Substitutions in a minibinder against a Pseudomonadota helicase

Target helicase, possibly a single domain: MLKFKFLLWALTKLLQRAIKKNPGCAKFVNGKSLVFQIRTEDGVGRYFTVANGKIKSAAGLTQKPAFTLSFRNAERGFAILSAKDSKDEFLTGLRTGDLKISGDFVEVMWFQGLTEYLQPAKDPAQVFSRRLASCGCRSSRFGRRGAAWRAGC

Starting 65-residue minibinder: QEEDYYLKEFIRQAAEQLLERARNGKLSKEEFEEYFERLTDYVIKFGDYDPFKDLMMKLFFFYNQ

The two are predicted to dock like this:
């Protein structure tokens, strides 16, 4: 129980540090506005507020989060959230029922992407490089023009 | 297999919600591409494309439209 509470507090601090130190992470958070929560089935949790390019959190639960991650217990929550391959552990948790998710699942996908910035050298550089290529409005050598998006940039 | 139910339901609803946001113009092209790519990886890791085939095809057509 105490380890899980500490992890959620530490997650807040790690994300704050990642936003400060990593321009890609700061950009990933910029423009997002939501509240989400992470909890156990027995009611222990923390809610997180993302706004103005920053993240903060408080102990407890909130009434209208965009999404909730609910873990079977604190030990499974700790194991899944602290895993080196967070994507695979998220999916395994869902498969076994150790993790249940409610709310806006597009925002859950965003959150999983955010946590990858806390992992050493796995996807952040690749995601950053892909975003630079996609955002290169004037150099548009990437693929044929699609009609659906009609985006200049 | 009841455990697979929750993972399948997560992927299915994520696909539906992504499609809804894309159709409503609530995503940039970069956001859609990122989420569609992540969703595709979830389907691959799930190991069975058939439950999601219709939704993934709709997303693919939207992406190439």
């Amino acid at each position: 129980m105490l380890k899980f509470k500490f992890l959620l507090w530490a997650l807040t601090k790690l994300l704050q540090r990642a936003i400060k130190k990593n321009p890609g992470c700061a950009k990933f958070v910029n423009g997002k506005s939501l509240v989400f929560q992470i909890r156990t089935e027995d009611g222990v949790g923390r809610y997180f507020t993302v706004a103005n390019g920053k993240i903060k959190s408080a102990a407890g639960l909130t009434q209208k989060p965009a999404f909730t991650l609910s873990f079977r217990n604190a030990e499974r929550g700790f194991a899944i959230l602290s895993a080196k391959d967070s994507k695979d552990e998220f999916l395994t948790g869902l498969r076994t029922g150790d993790l249940k998710i409610s709310g806006d699942f597009v925002e859950v996908m965003w959150f999983q992407g955010l946590t990858e910035y806390l992992q050493p050298a796995k996807d952040p550089a690749q995601v950053f490089s892909r975003r630079l290529a996609s955002c290169g409005c004037r150099s548009s050598r990437f693929g044929r023009r699609g009609a659906a998006w009609r985006a200049g940039c | 297999q009841e455990e697979d139910y929750y993972l399948k339901e997560f992927i299915r609803q994520a696909a539906e919600q992504l499609l809804e946001r894309a159709r409503n113009g609530k995503l940039s092209k970069e956001e859609f591409e990122e989420y569609f790519e992540r969703l595709t990886d979830y389907v691959i890791k799930f190991g069975d494309y058939d439950p999601f085939k219709d939704l993934m095809m709709k997303l693919f057509f939207f992406y190439n439209q």

The site was a largely helical surface, with hydrophobic target residues L91, L94, F105, V106 and M109 bordered by charged ones such as K87, D88, R95 and E116. The binder met it with helices 1 and 2. Nothing was measured in the lab; every structure and outcome was a computed prediction. Each mutant was compared with the baseline, the best design up to that point.

1. The first mutant combined E34M and K53A. Binder E34, in helix 2, lay against target F28, while K53, in helix 3, had no stable target contact. The predicted effect on binding was favorable, and both substitutions were kept. M34 still touched F28, and A53 made no lasting contact. Methionine plausibly suited an aromatic neighbor better than a carboxylate did, although neither change was tested alone.

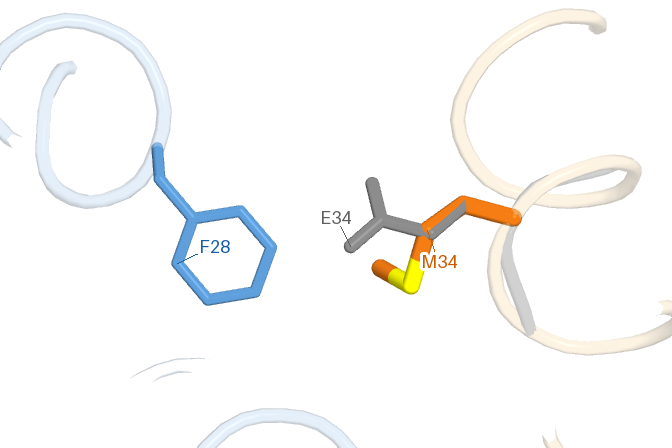
E34M beside target F28, with the old binder laid onto the new pose; close-ups show old side chains in gray, new ones in orange and target residues in blue. Each close-up shows one of several predicted models, with close polar atoms joined by dashes; a bond that most other predictions lack is treated as absent in the text.

2. F10D replaced a helix 1 residue that nestled among target F90, L94, I101, F105 and V108. The mutant was predicted to perform far worse than the baseline and was dropped. No reliable pose emerged, probably because a short, charged side chain could neither fill this hydrophobic pocket nor stay solvated in it.

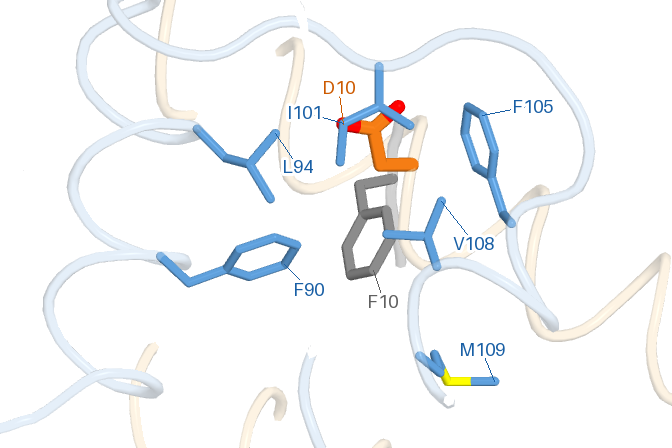
F10D laid onto the earlier design's pose, with target F90, L94, I101, F105 and V108.

3. Q13I altered a helix 1 residue resting on target F105. Mutant and baseline came out about equal in the prediction, so Q13 stayed. Isoleucine touched the same ring, suggesting that extra hydrophobicity added little here.

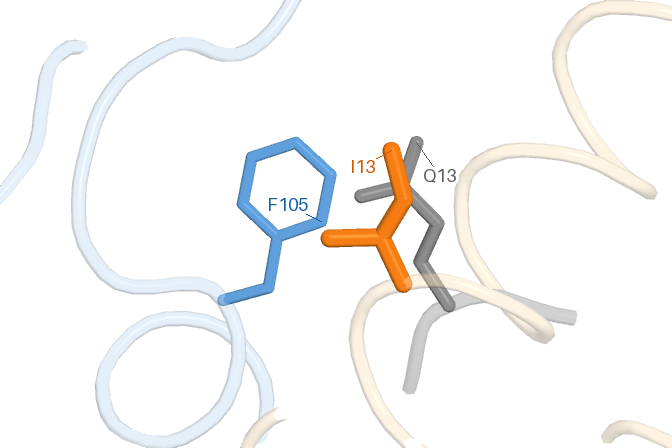
Q13I next to target F105.

4. E3A and A14E were both in helix 1, where E3 grazed target R95 and T96, and A14 sat against target M109. Predicted binding trailed that of the baseline by a wide margin, and the pair was discarded. The complex could not be modelled with confidence. A larger, charged residue crowding M109 was a likely cause, but the effect of E3A was not separated out.

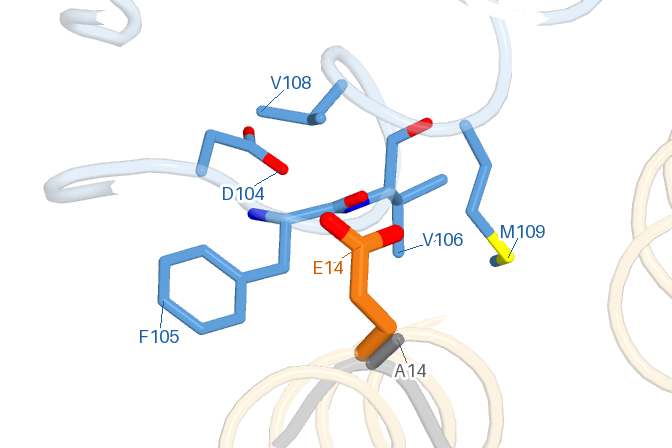
A14E laid onto the earlier design's pose, with target F105, V106, V108 and M109.

5. D41S changed a helix 2 residue that formed a salt bridge with target K87. The mutant looked like a better binder in the prediction and became the baseline. S41 hydrogen-bonded to K87 instead. A small neutral group may have been cheaper to desolvate, but the contacts alone did not explain the gain.

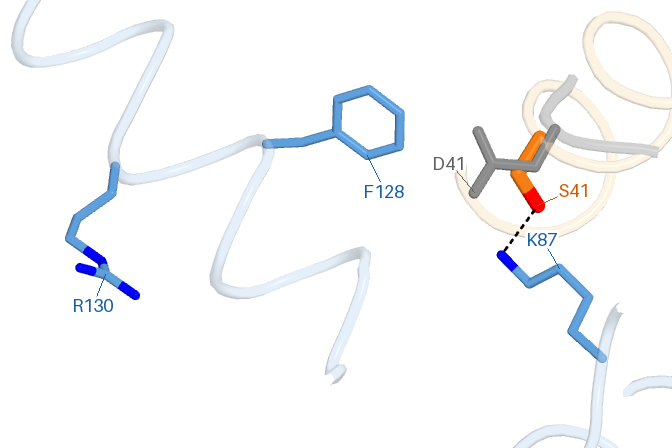
D41S with target K87, F128 and R130.

6. L7M was made in helix 1, where the leucine contacted target L91, L94 and R95. The computed effect on binding was strongly unfavorable, and L7 was retained. M7 kept L91 and R95 but lost L94, and binder S41 lost its hydrogen bond to target K87. Hydrophobicity was apparently not enough; a fit that preserved the L94 contact may have mattered.

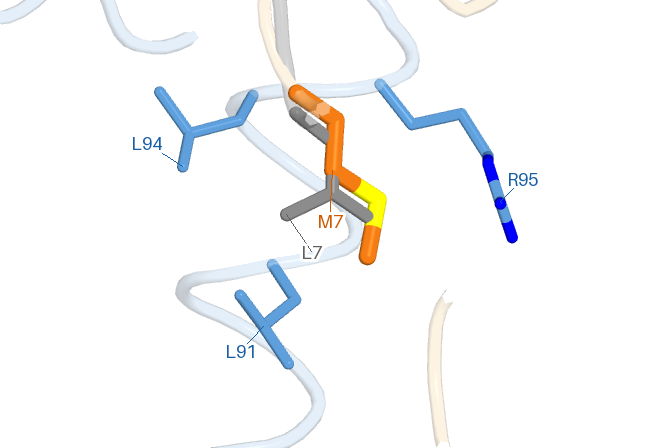
L7M with target L91, L94 and R95.

7. E31R reversed the charge of a helix 2 residue with no persistent target contact. The mutant performed worse than the baseline in the prediction and was set aside. The pose shifted, and R31 hydrogen-bonded to the backbone of target F28 and N30 while lying against target K32. Placing an arginine beside a lysine may have cost more than the new bonds returned.

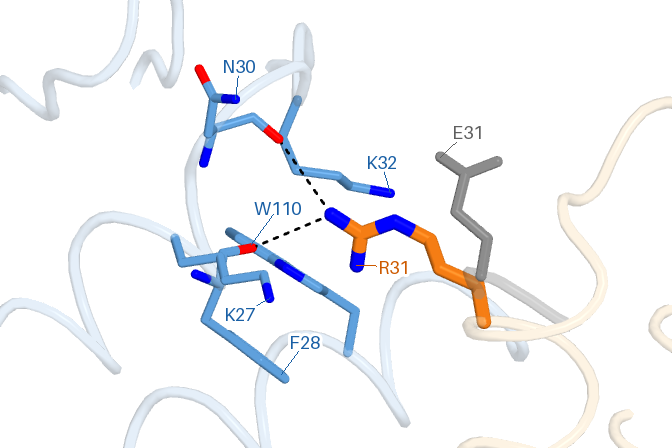
E31R near target F28, N30 and K32.

8. F10Y was paired with R38M. Binder F10 occupied the hydrophobic pocket. R38, in helix 2, touched target M109 and G113, hydrogen-bonded to Q112 and formed a salt bridge with E116, though it lay near the like-charged K87. The prediction placed the mutant far below the baseline, which stood. Y10 kept all the pocket contacts, whereas M38 had only packing against M109 and Q112. The lost polar bonds, a buried tyrosine hydroxyl, or both could have been responsible.

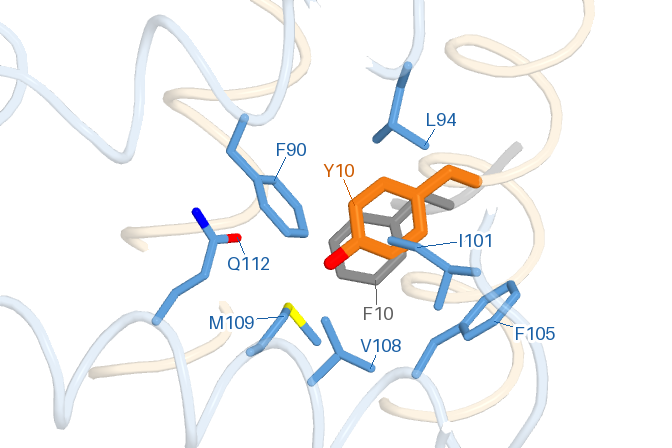
F10Y among target F90, L94, I101, F105 and V108.

9. L7N and F46R came together. Binder L7 lay against target L91, L94 and R95, and F46, in helix 2, only brushed that arginine. Predicted binding fell far short of the baseline, so neither was kept. No dependable pose was found. A polar amide among leucines and a positive charge near R95 were both plausible liabilities.

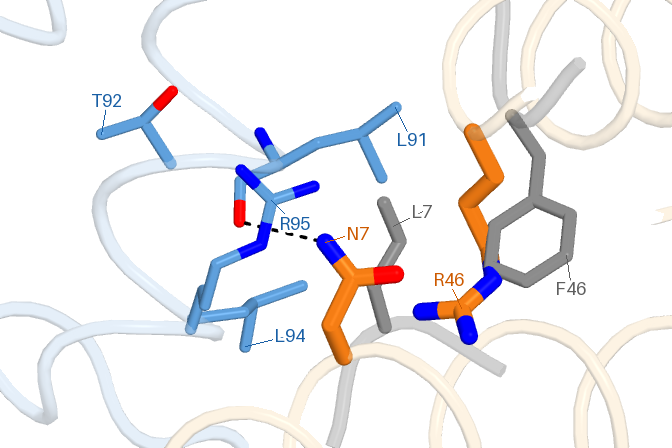
L7N and F46R with target L91, T92, L94 and R95.

10. This mutant carried F10L and Y42W. Binder F10 filled the pocket, while Y42, in helix 2, contacted target K87, L91, M109 and Q112 and hydrogen-bonded to the last. It looked like a much worse binder in the prediction and was rejected. Its placement on the target was uncertain. Leucine may have underfilled the pocket, or tryptophan may have been too bulky for the space Y42 occupied.

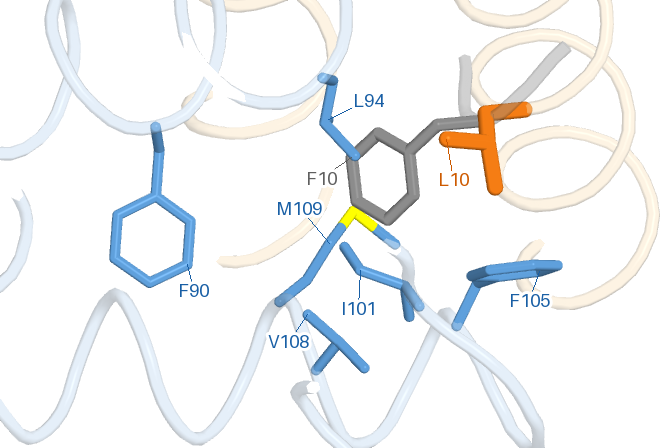
F10L with target F90, L94, I101, F105 and V108.

11. L7A and F10S shortened two helix 1 side chains that shared target L94, with L7 also reaching L91 and R95, and F10 the rest of the pocket. The predicted effect was unfavorable, and the baseline was unchanged. In a shifted pose, A7 retained L94 and R95, and S10 only L94 and F105. Binder A14 moved from target M109 to F105, and binder L39 also lost M109. Reduced hydrophobic packing probably contributed, though the contacts did not show why this penalty was milder than that of L7M.

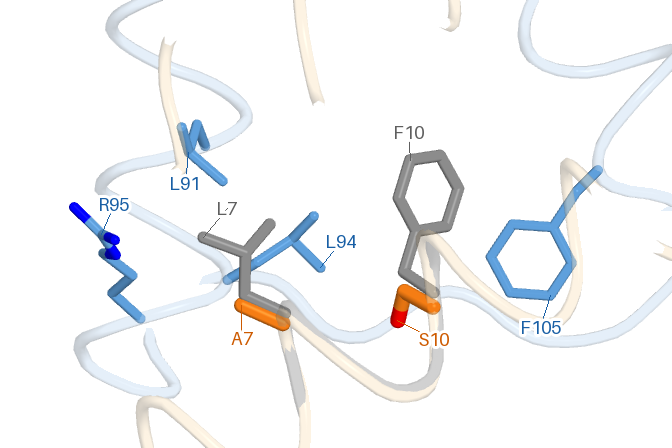
L7A and F10S with target L91, L94, R95 and F105, the old binder laid onto the new pose.

12. K45F was combined with F60Y. Binder K45, in helix 2, formed a salt bridge with target D88 and touched L91; F60, in helix 3, had no regular contact. The mutant was predicted to outperform the baseline, and both substitutions were carried forward. The pose shifted, F45 lay against D88 and L91, and Y60 remained without a stable partner. Binder Y6 gained target G97, while S41 lost its bond to target K87. Aromatic packing on L91 may have outweighed the salt bridge, but F60Y could also have contributed.

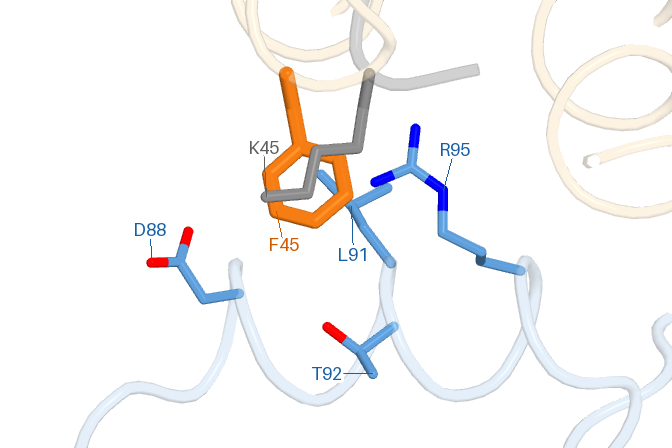
K45F with target D88, L91, T92 and R95.

13. T40V and I44R were both in helix 2, where T40 had no consistent target contact and I44 skimmed target F142. The prediction rated mutant and baseline about equivalent, and the pair was not adopted. Although the pose moved, V40 found no partner and R44 only grazed target C153, consistent with both lying outside the main interface.

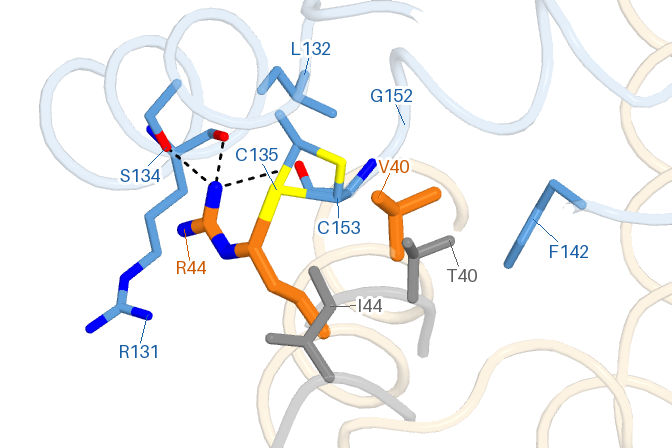
T40V and I44R near target C135, F142 and C153.

14. I44R was next paired with M57D. Binder I44 had only its marginal contact with target F142, and M57, in helix 3, had no stable one. Predicted binding surpassed that of the baseline, and both substitutions were kept. In a shifted pose, R44 again grazed target C153, while D57 hydrogen-bonded to target W149. Binder F36, Y60 and L18 gained contacts with target W149, A148 and V106, respectively, and Y6 lost target G97. Aspartate can accept a hydrogen bond from an indole and may have helped recruit this additional patch, although M57D was never tested alone.

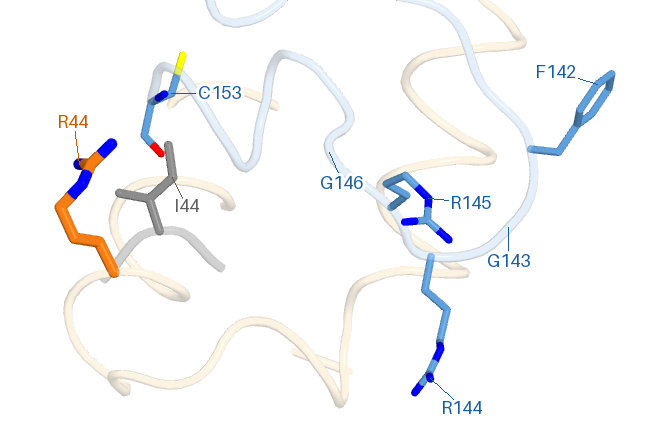
I44R near target F142, R144, R145 and C153.

15. D4G removed a helix 1 side chain that formed a salt bridge with target R95. The mutant looked neither better nor worse than the baseline in the prediction, and D4 remained. G4 made a backbone-to-backbone hydrogen bond with R95, and another bond to R95 passed from binder F46 to F45. The salt bridge thus appeared replaceable.

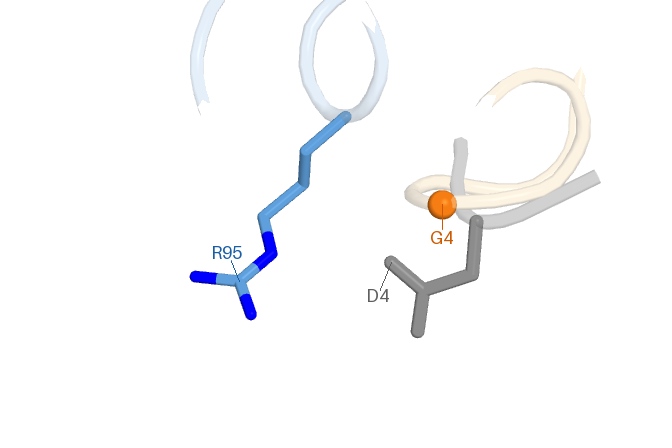
D4G beside target R95.

16. T40V was introduced alone, with binder T40 now lightly touching target C135, W149 and C153. Its predicted effect on binding was neutral, and it was not kept. Binder V40 and V43 both packed against W149, but L18 lost target V106, so the changes may have offset each other.

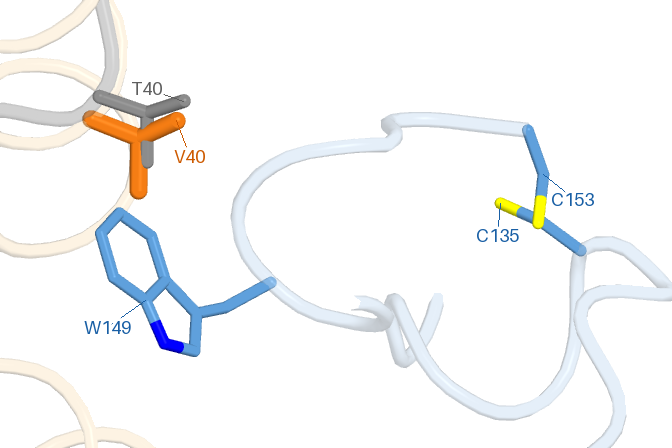
T40V with target C135, W149 and C153.

17. F10Y was combined with E37R. Binder F10 sat in the pocket, and E37, in helix 2, had no lasting target contact. The mutant was predicted to perform worse than the baseline and was dropped. R37 reached target F128, R130 and L132, but Y10 lost target F90. Binder R38 also lost its hydrogen bond to target Q112, and Y42 its packing there. Both F10Y mutants had now fared poorly, hinting that the hydroxyl was unwelcome, though placing R37 beside R130 may also have hurt.

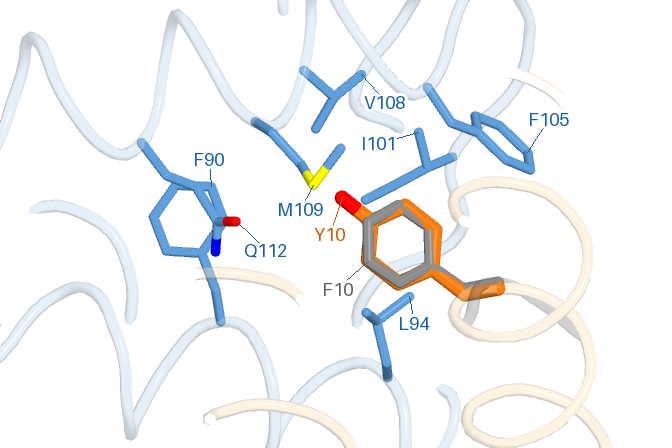
F10Y with target F90, L94, I101, F105 and V108.

The best design was mutant 14, carrying E34M, D41S, I44R, K45F, K53A, M57D and F60Y. It had a confidently modelled interface and was predicted to bind far better than the start.

Final sequence: QEEDYYLKEFIRQAAEQLLERARNGKLSKEEFEMYFERLTSYVRFFGDYDPFADLMDKLYFFYNQ

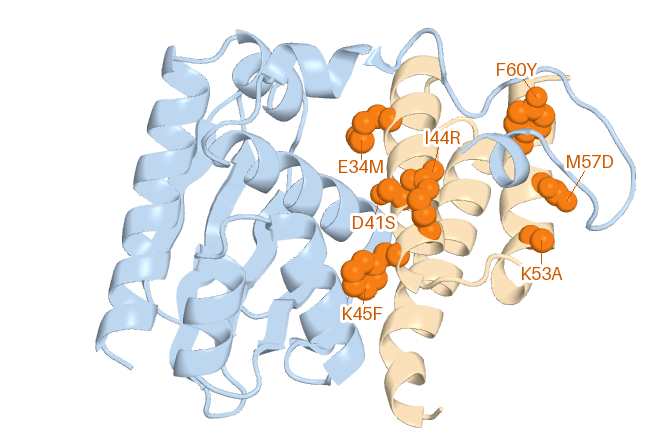
The final complex, with the target in pale blue, the binder in pale orange and side chains that differ from the start as orange spheres.

Overall, the predictions favored a closely fitted hydrophobic core: binder F10 in the pocket around target L94, I101 and F105, L7 against target L91 and L94, and a small A14 against target M109. In helix 2, the preferred design kept Y42 and R38 bonded to target Q112, with R38 also paired to target E116. At the edges, the predictions favored a small neutral residue at binder position 41. They also favored, though only in paired substitutions, hydrophobic residues at 34 and 45 and an aspartate at 57, which joined binder F36, Y49, M56 and Y60 around target W149. Positions 4, 13 and 40 tolerated the changes tried. The predictions argued against charge or altered shape in the core, and against new arginines beside the target's basic residues.